The target is a nucleoid-associated protein of the YbaB/EbfC family, from Gammaproteobacteria.

Target sequence: MKNIGDMMGLMKQAQKMKKEMSRIKKEISKSIIIASDSNQIITISVNGDYQVKKVTVNDDALKNMSTKQIENVVEEAFSNTIKQVKDMTNEKMKNLSDMGVPKDFNLPM

Starting nanobody, numbered sequentially along the chain: QVQLVESGGGLVQAGGSLRLSCAASGFTLSGAFFWWYRQAPGKEREWVAAIAGALDDTWYADSVKGRFTISRDNAKNTVYLQMNSLKPEDTAVYYCNVQQYGPGGGRKDYWGQGTQVTVSA

Co-folded model of the target and the binder:
């Protein structure tokens, strides 16, 4: 009887955690990241699920660039975009950890 | 040295309009990534609109699309948020935010102090 009541309490806590993780995942999907290379030649917008929403380019700047320069700008723009999604995701998951996981709860790591 | 100053907030009836301004000093807005965020009491800060790129491309959150318009006046170093058809759900402190990317992928964020918008039923 006591073991069943304790198990029901753990199940309710697990369900609360699953619900909070689902909420955060939805919030990440609704978030938008807009990033570029350092000279703003290529601008990329993505959501938290890495779905690309828009890519825009500075036409005048591109006309004066070599192929290698263009490749470097593209690499930087994508790298910055990916980094920003990772940073935003980590920040939102940190907020979940600060709010949803008791310090004395027996979780791995 | 970088400063962002919001203005134009206030009390307005539902269905009304307000125009927010964000004046920047200490850098030029041309090409900067400019955002409006808002935060209602007890809620997380959320993005509202953004303007970026050399062609002033714009993005809007679904909740404001078709009602709000972001624009930029580079000569005045000022970004605007025209808010039409306001609803009580738009009640919040509105913040402007500038993001700048540098070499190596670093991002710098600058925030204004915020301006209160209150929409009465």
């Amino acid at each position: 009887m006591k073991n069943i009541g304790d198990m029901m309490g753990l199940m309710k806590q697990a369900q609360k955690m699953k619900k909070e993780m689902s909420r955060i995942k939805k919030e990440i999907s609704k978030s938008i990241i807009i990033a570029s290379d350092s000279n703003q030649i290529i601008t990329i917008s993505v959501n938290g699920d890495y779905q690309v929403k828009k890519v825009t380019v500075n036409d005048d700047a591109l006309k004066n660039m070599s192929t290698k320069q263009i490749e470097n700008v593209v690499e930087e723009a994508f790298s910055n975009t990916i980094k920003q999604v990772k940073d935003m995701t980590n920040e939102k998951m940190k907020n979940l950890s600060d709010m949803g996981v008791p310090k004395d709860f027996n979780l791995p790591m | 040295q970088v400063q962002l100053v919001e203005s134009g907030g206030g009390l307005v009836q539902a269905g009304g309009s307000l125009r927010l301004s964000c004046a920047a000093s200490g850098f030029t807005l041309s090409g900067a990534f400019f955002w409006w965020y808002r935060q209602a009491p007890g809620k997380e800060r959320e993005w509202v609109a953004a303007i970026a790129g050399a062609l002033d491309d714009t993005w809007y959150a679904d909740s404001v699309k078709g009602r709000f318009t972001i624009s930029r006046d580079n000569a005045k170093n000022t970004v605007y948020l025209q808010m039409n058809s306001l609803k009580p759900e738009d009640t919040a402190v509105y913040y402007c935010n500038v993001q700048q990317y540098g070499p190596g992928g670093g991002r710098k964020d600058y925030w204004g102090q915020g301006t209160q918008v209150t929409v009465s039923a």

All structures and binding effects here are model predictions, and experiments might show something different.

What follows from Ala52Leu in the nanobody's CDR2, where alanine makes no lasting contact with the target? The variant ranks far worse, so the starting sequence remains the working design. No reliable binding pose emerges, perhaps because leucine needs more room than this position offers.

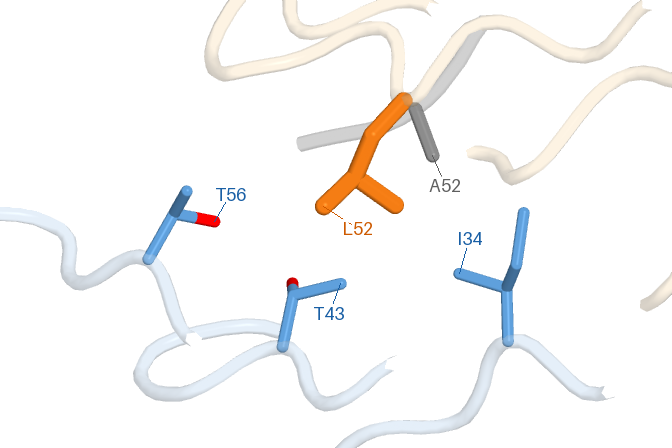
Ala52Leu near target Ile34, Thr43 and Thr56, with the old side chain gray, the new one orange and target residues blue. Here and below, any dashes link polar atoms that lie close in one sampled model; the discussion ignores those that don't recur across predictions.

How does Gly53Tyr in CDR2 fare alongside Tyr101Asn, Gly105Glu and Arg107Glu in CDR3? The glycines only graze the target, but Tyr101 hydrogen-bonds to the backbone of target Ile34 and packs against its Ala35, Asn80 and Gln84, while Arg107 bonds to that same Gln84. The set is expected to reduce affinity greatly and is dropped. It has no dependable pose, plausibly because two CDR3 anchors change at once.

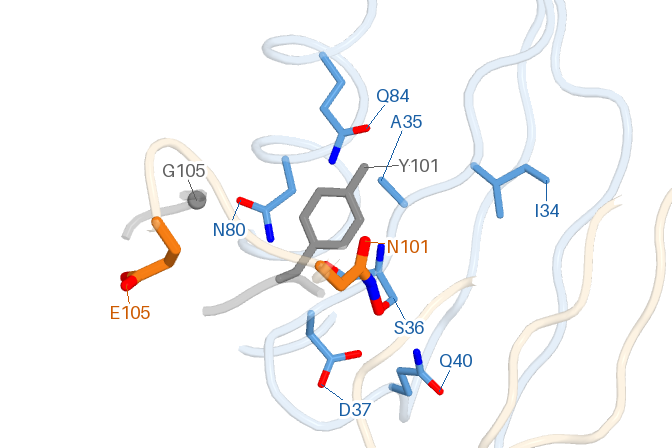
Tyr101Asn and Gly105Glu with target Ile34, Ala35, Asn80 and Gln84.

What about Gly31Thr in CDR1 with Gly102Leu in CDR3? Gly31 bonds through its backbone to target Gln40, and Gly102 brushes target Ser38 and Glu76. This variant ranks better and becomes the working design. Both positions keep their contacts, and neighboring Pro103 now rests against target Ser38. Replacing flexible glycines may steady the loops, though neither substitution can be credited alone.

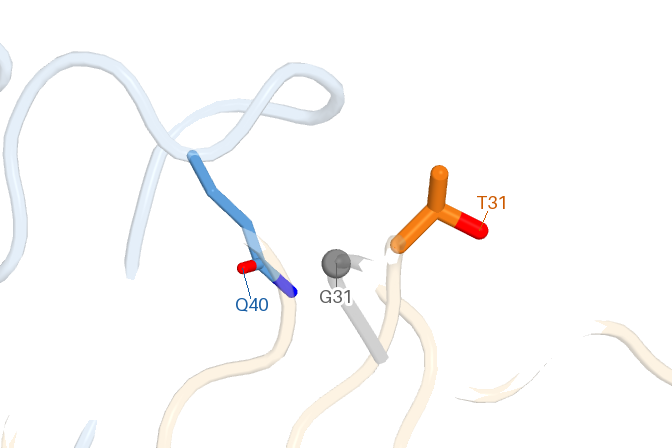
Gly31Thr beside target Gln40.

What does Thr58Lys do in CDR2, where threonine now only skims target Lys54? It is expected to enhance affinity and is carried forward. Lys58 forms a backbone hydrogen bond to target Lys54, but threonine managed that in the starting design, so the contacts do not explain the advantage of lysine.

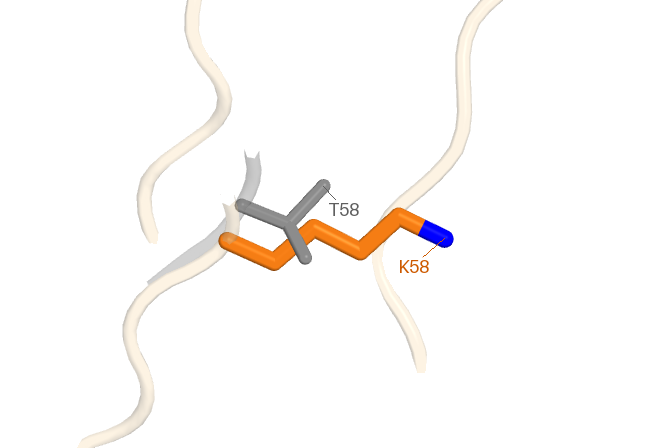
Thr58Lys, with no target residue near enough to draw.

How do Gly53Tyr, Ala54Gln, Gln99Ala and Leu102Thr perform together? Ala54 packs against target Gln40 and bonds to it through the backbone; the other three touch the target only lightly. The variant ranks about the same and is not kept. Gln54 loses the close hold on target Gln40, and binder Phe33 leaves target Ala35. Meanwhile binder Thr31 packs against target Gln40 and binder Asp57 forms a salt bridge with target Lys54, so gains may offset losses.

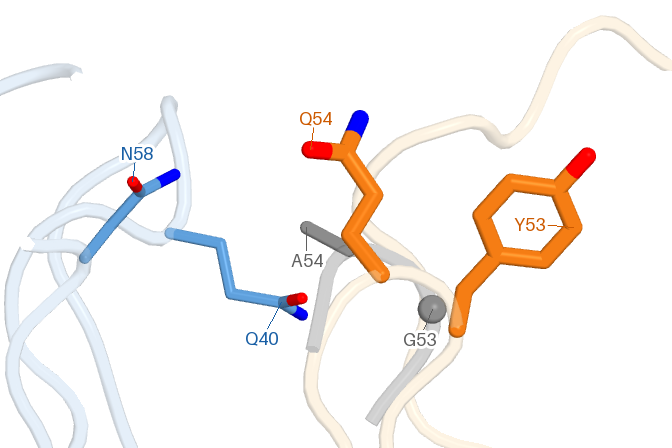
Ala54Gln and Gly53Tyr with target Gln40 and Asn58.

What comes of combining Ala32Gly, Phe34Leu, Ala52Ser and Pro103Ser across the three CDRs? Ala32 has a backbone bond to target Gln40, Ala52 grazes that residue, Phe34 has no stable target contact, and Pro103 lies against target Ser38. The combination ranks better, and all four join the working design. Gly32 keeps the backbone bond and Ser52 adds a hydrogen bond to target Gln40, although Ser103 loosens its contact and binder Phe33 leaves target Ala35. A small hydroxyl suits a glutamine amide, making Ser52 a plausible but unproven contributor.

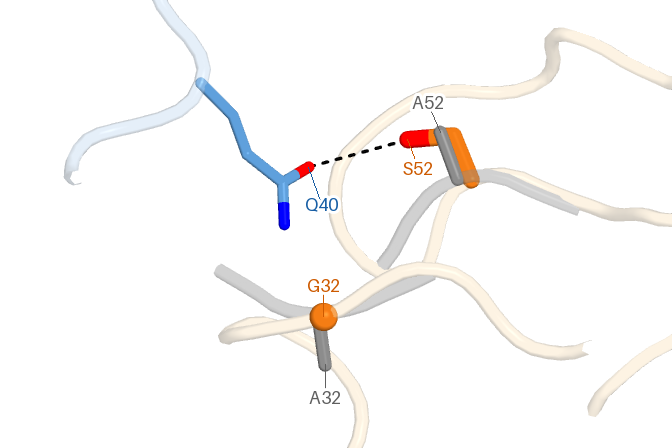
Ala32Gly and Ala52Ser around target Gln40.

What is the effect of Ala50Glu in CDR2, where alanine lightly touches target Ile34? Affinity is expected to fall sharply, and alanine stays. The model finds no convincing pose. A carboxylate pushed against a hydrophobic strand residue would probably lose its water without gaining a partner.

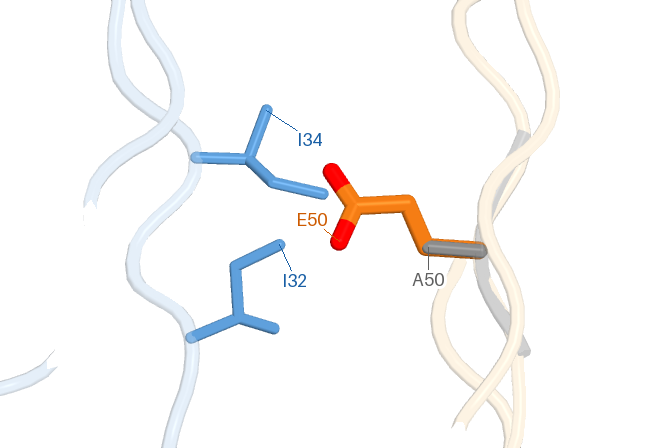
Ala50Glu near target Ile32 and Ile34.

How does Thr31Ile compare, given that CDR1's Thr31 now just brushes target Gln40? The ranking is essentially unchanged, and threonine is retained. Ile31 gains a backbone bond to target Gln40 as binder Gly32 loses one, which looks like an even trade. Framework Glu44 also bonds to target Asn95, without evident benefit.

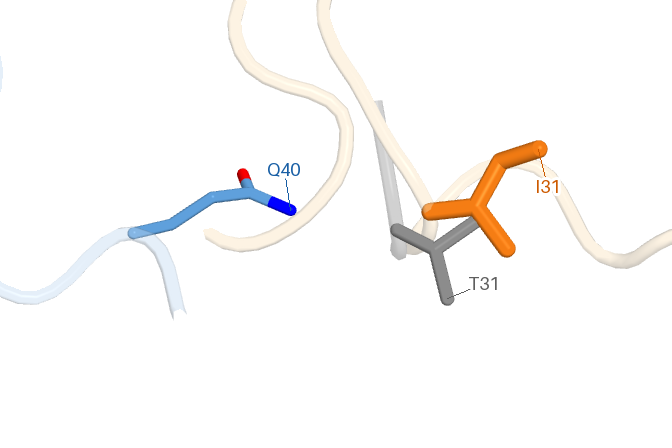
Thr31Ile beside target Gln40.

And Ala54Thr in CDR2, where alanine by now has only a glancing contact with target Gln40? It ranks level with the working design, which stays as it is. Thr54 both packs against and hydrogen-bonds to target Gln40. The extra bond may merely replace one to water.

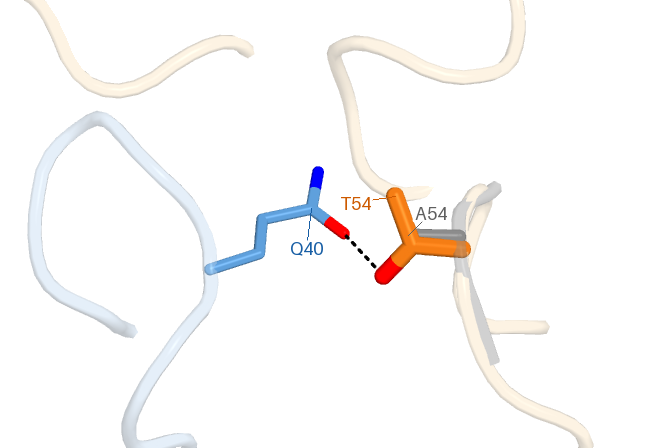
Ala54Thr beside target Gln40.

What happens with Ser30Gly and Ser52Leu, when the first serine grazes target Gln40 and the second hydrogen-bonds to it? The pair ranks far worse and is discarded. No trustworthy pose is found. Leucine cannot supply serine's bond, and its earlier result at position 52 points to crowding, though Ser30Gly may contribute.

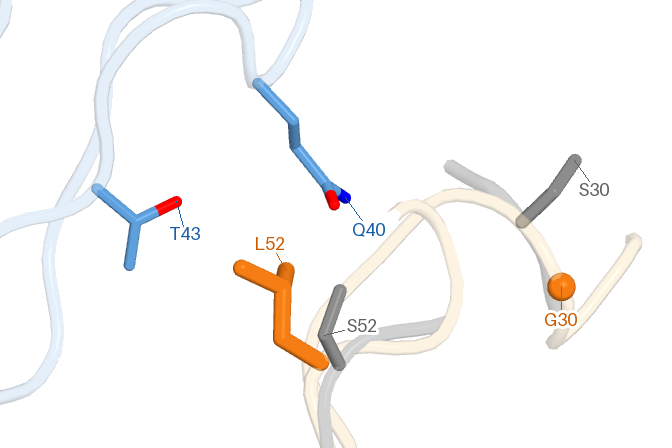
Ser52Leu and Ser30Gly with target Gln40 and Thr43.

What do Thr31Asn, Phe33Tyr, Tyr101Phe and Asp109Phe do as a group? Thr31 is marginal and Asp109 has no steady target contact, whereas Phe33 packs against target Ile34, Ser36, Gln40 and Thr43, and Tyr101 bonds to the target's Ile34 backbone. A large reduction in affinity is expected, and none is kept. The pose becomes uncertain. Adding a hydroxyl to the closely packed ring at 33 or removing the one at 101 could each be costly, but their effects cannot be separated.

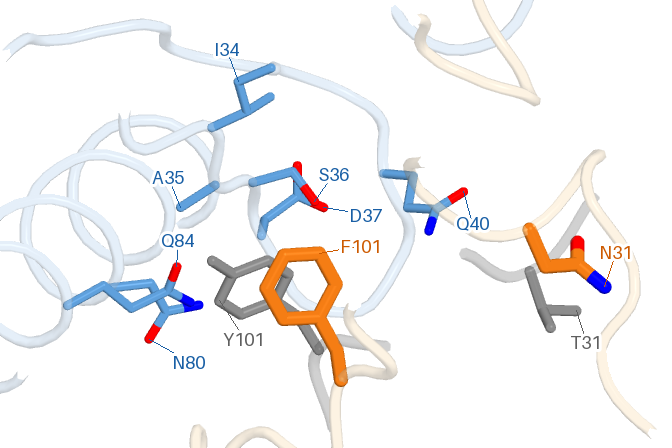
Tyr101Phe and Thr31Asn with target Ile34, Ala35, Gln40, Asn80 and Gln84.

What does Tyr101Asn do alone, replacing a ring that spans target Ile34 and Ala35 on a strand and Asn80 and Gln84 on a helix? It ranks worse, so tyrosine remains. Asn101 still packs against target Ala35 and bonds to target Ser36 and Gln84, but loses the Ile34 backbone bond and much of the packing. Binder Gly105 gains a backbone bond to target Asn80, while Gly32 loses its bond to target Gln40 and Glu44 its salt bridge to target Lys92. New polar contacts apparently cannot replace tyrosine's reach and surface.

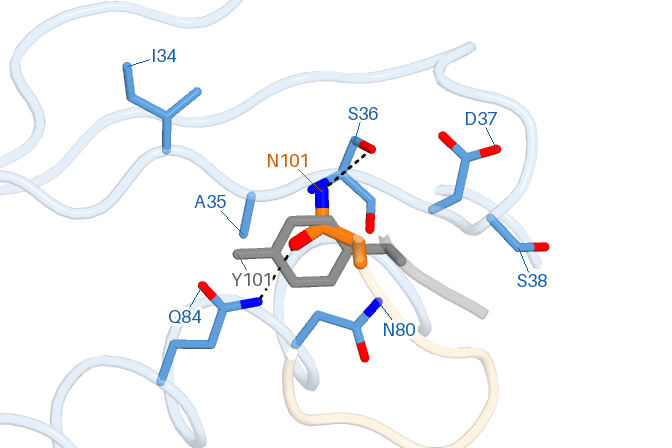
Tyr101Asn among target Ile34, Ala35, Ser36, Asn80 and Gln84.

How does CDR3 respond to Leu102Gln with Arg107Tyr? Leu102 skims target Ser38 and Glu76, while Arg107 packs against and bonds to target Gln84. The variant ranks far worse and is set aside, with no credible pose. Since position 102 has accepted other residues, losing arginine's long, flexible hydrogen-bond donor is the likelier cause.

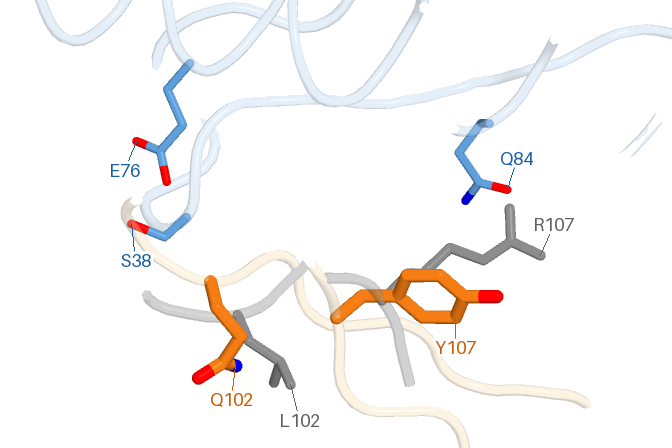
Arg107Tyr and Leu102Gln with target Ser38, Glu76 and Gln84.

What results from Ser52Glu and Arg107Asp, which replace hydrogen-bond partners of target Gln40 and Gln84, respectively? They are expected to reduce affinity severely, and neither is adopted. No pose can be trusted. Glutamate may crowd position 52, and aspartate may be too short at 107; either could suffice.

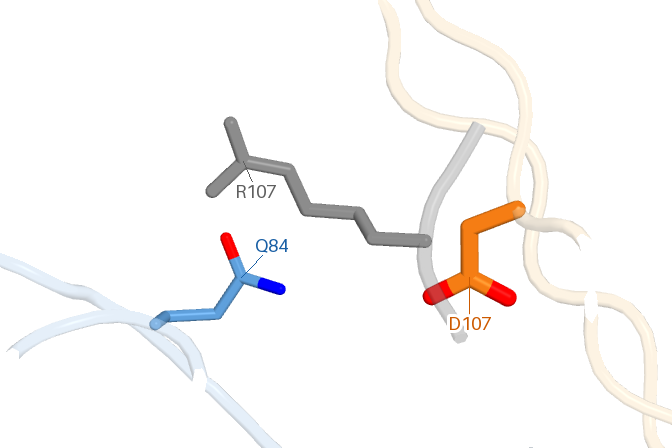
Arg107Asp near target Gln84.

What about Asp57Lys in CDR2, where aspartate packs against and hydrogen-bonds to target Thr56? This substitution ranks far worse, and aspartate stays. The complex has no reliable pose. Lysine removes a short hydrogen-bond acceptor and probably brings positive charge too close to target Lys54.

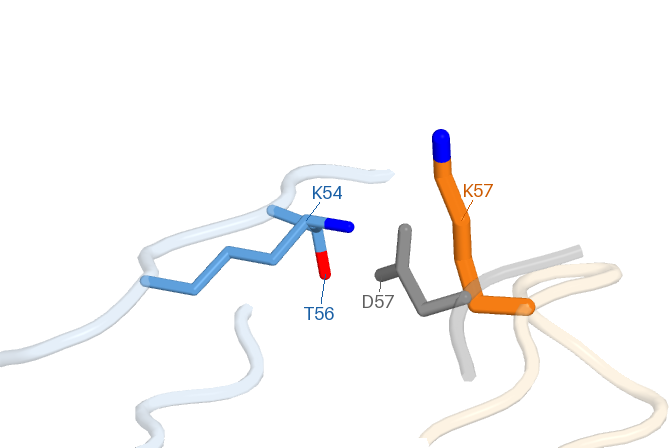
Asp57Lys with target Lys54 and Thr56.

How do Trp35Met and Leu102Ile fare, with CDR1's tryptophan covering target Ile32 and Ile34 and the leucine grazing target Ser38 and Glu76? Reduced affinity is expected, so the working design is unchanged. Ile102 behaves like leucine, but Met35 reaches only target Ile34. Binder Trp47, Trp59 and Tyr101 each lose a contact too, although Ala54 closes on target Gln40. The broad indole likely supports the surrounding aromatic cluster better than methionine can.

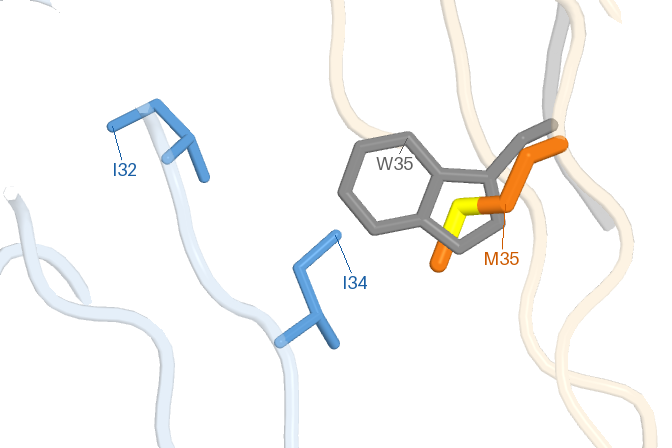
Trp35Met against target Ile32 and Ile34.

What is the outcome of Trp35Tyr, Lys58Ser, Tyr101Asp and Gly106Met? Trp35 covers the two target isoleucines, Lys58 has its backbone bond to target Lys54, Tyr101 bridges strand and helix, and Gly106 brushes target Asn80. The variant ranks far worse and is not retained. Tyr35 keeps the packing and adds a bond to the target's Ile34 backbone, and Ser58 keeps its backbone bond. However, Met106 makes no lasting contact, Asp101 only grazes target Gln84, and binder Gly32 and Phe33 release target Gln40. Losing Tyr101 is the likeliest main cause, given the result with asparagine.

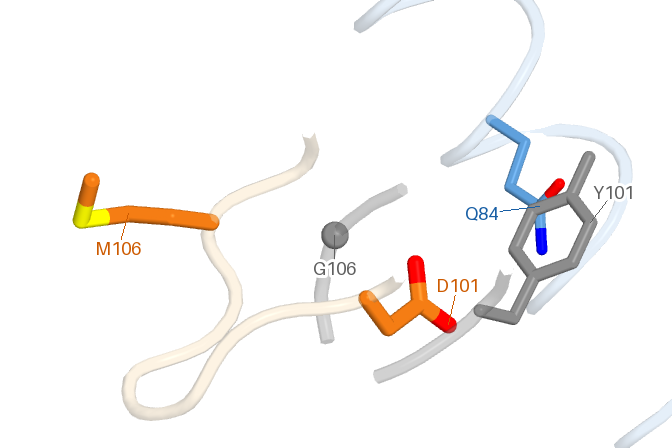
Tyr101Asp and Gly106Met with target Gln84.

What do Thr31Asn, Phe33Ser, Ser52Asn and Trp59Phe produce? Thr31 grazes target Gln40, Ser52 bonds to it, and Phe33 packs beside it. CDR2's Trp59 lies across target Ile32, Ile34, Thr43, Ser45 and Lys54, bonding to Ser45. Affinity is expected to drop steeply, and the set is dropped. The pose shifts: Ser33 hardly reaches target Ile34, Asn52 bonds to target Thr43 instead, and Phe59 covers less and loses the hydrogen bond. Shrinking two aromatic residues probably undermines the grip on the strands.

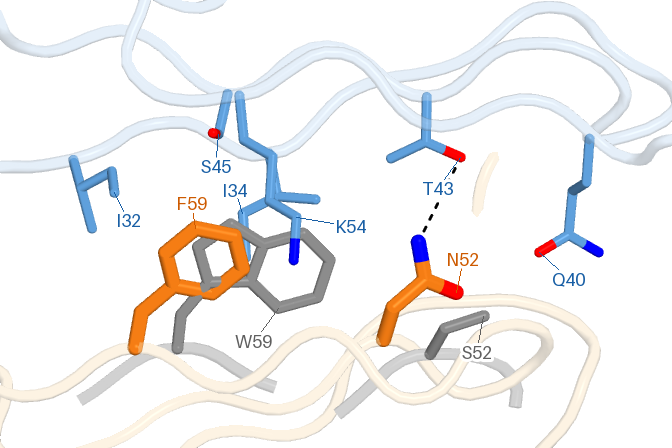
Trp59Phe and Ser52Asn with target Ile32, Ile34, Gln40, Thr43, Ser45 and Lys54.

The best design overall carries Gly31Thr, Ala32Gly, Phe34Leu, Ala52Ser, Thr58Lys, Gly102Leu and Pro103Ser. It ranks far better than the start and has a confidently predicted interface.

Final sequence: QVQLVESGGGLVQAGGSLRLSCAASGFTLSTGFLWWYRQAPGKEREWVAAISGALDDKWYADSVKGRFTISRDNAKNTVYLQMNSLKPEDTAVYYCNVQQYLSGGGRKDYWGQGTQVTVSA

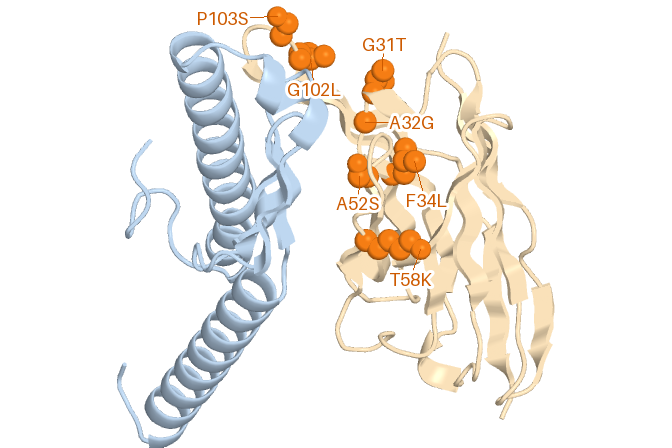
The final complex, with the target pale blue, the binder pale orange and side chains that differ from the start as orange spheres.

For this target, the predictions favor large aromatic side chains over the strand surface around its Ile32 and Ile34, supplied by binder Phe33, Trp35, Trp47 and Trp59, with Tyr101 linking that surface to the helix at target Asn80 and Gln84. Around this core they favor specific polar partners: Ser52 and the Gly32 backbone for target Gln40, Asp57 for target Thr56, and Arg107 for target Gln84. Framework Glu44 pairs with target Arg23 and Lys92, and lysine is preferred to threonine at binder position 58. Binder positions 31, 54 and 102 tolerate some variety. The predictions argue against bulk at 52, a carboxylate at 50, lysine at 57 and smaller replacements for the core aromatics, and variants that give up Arg107 consistently rank far worse, though that change is never tested alone.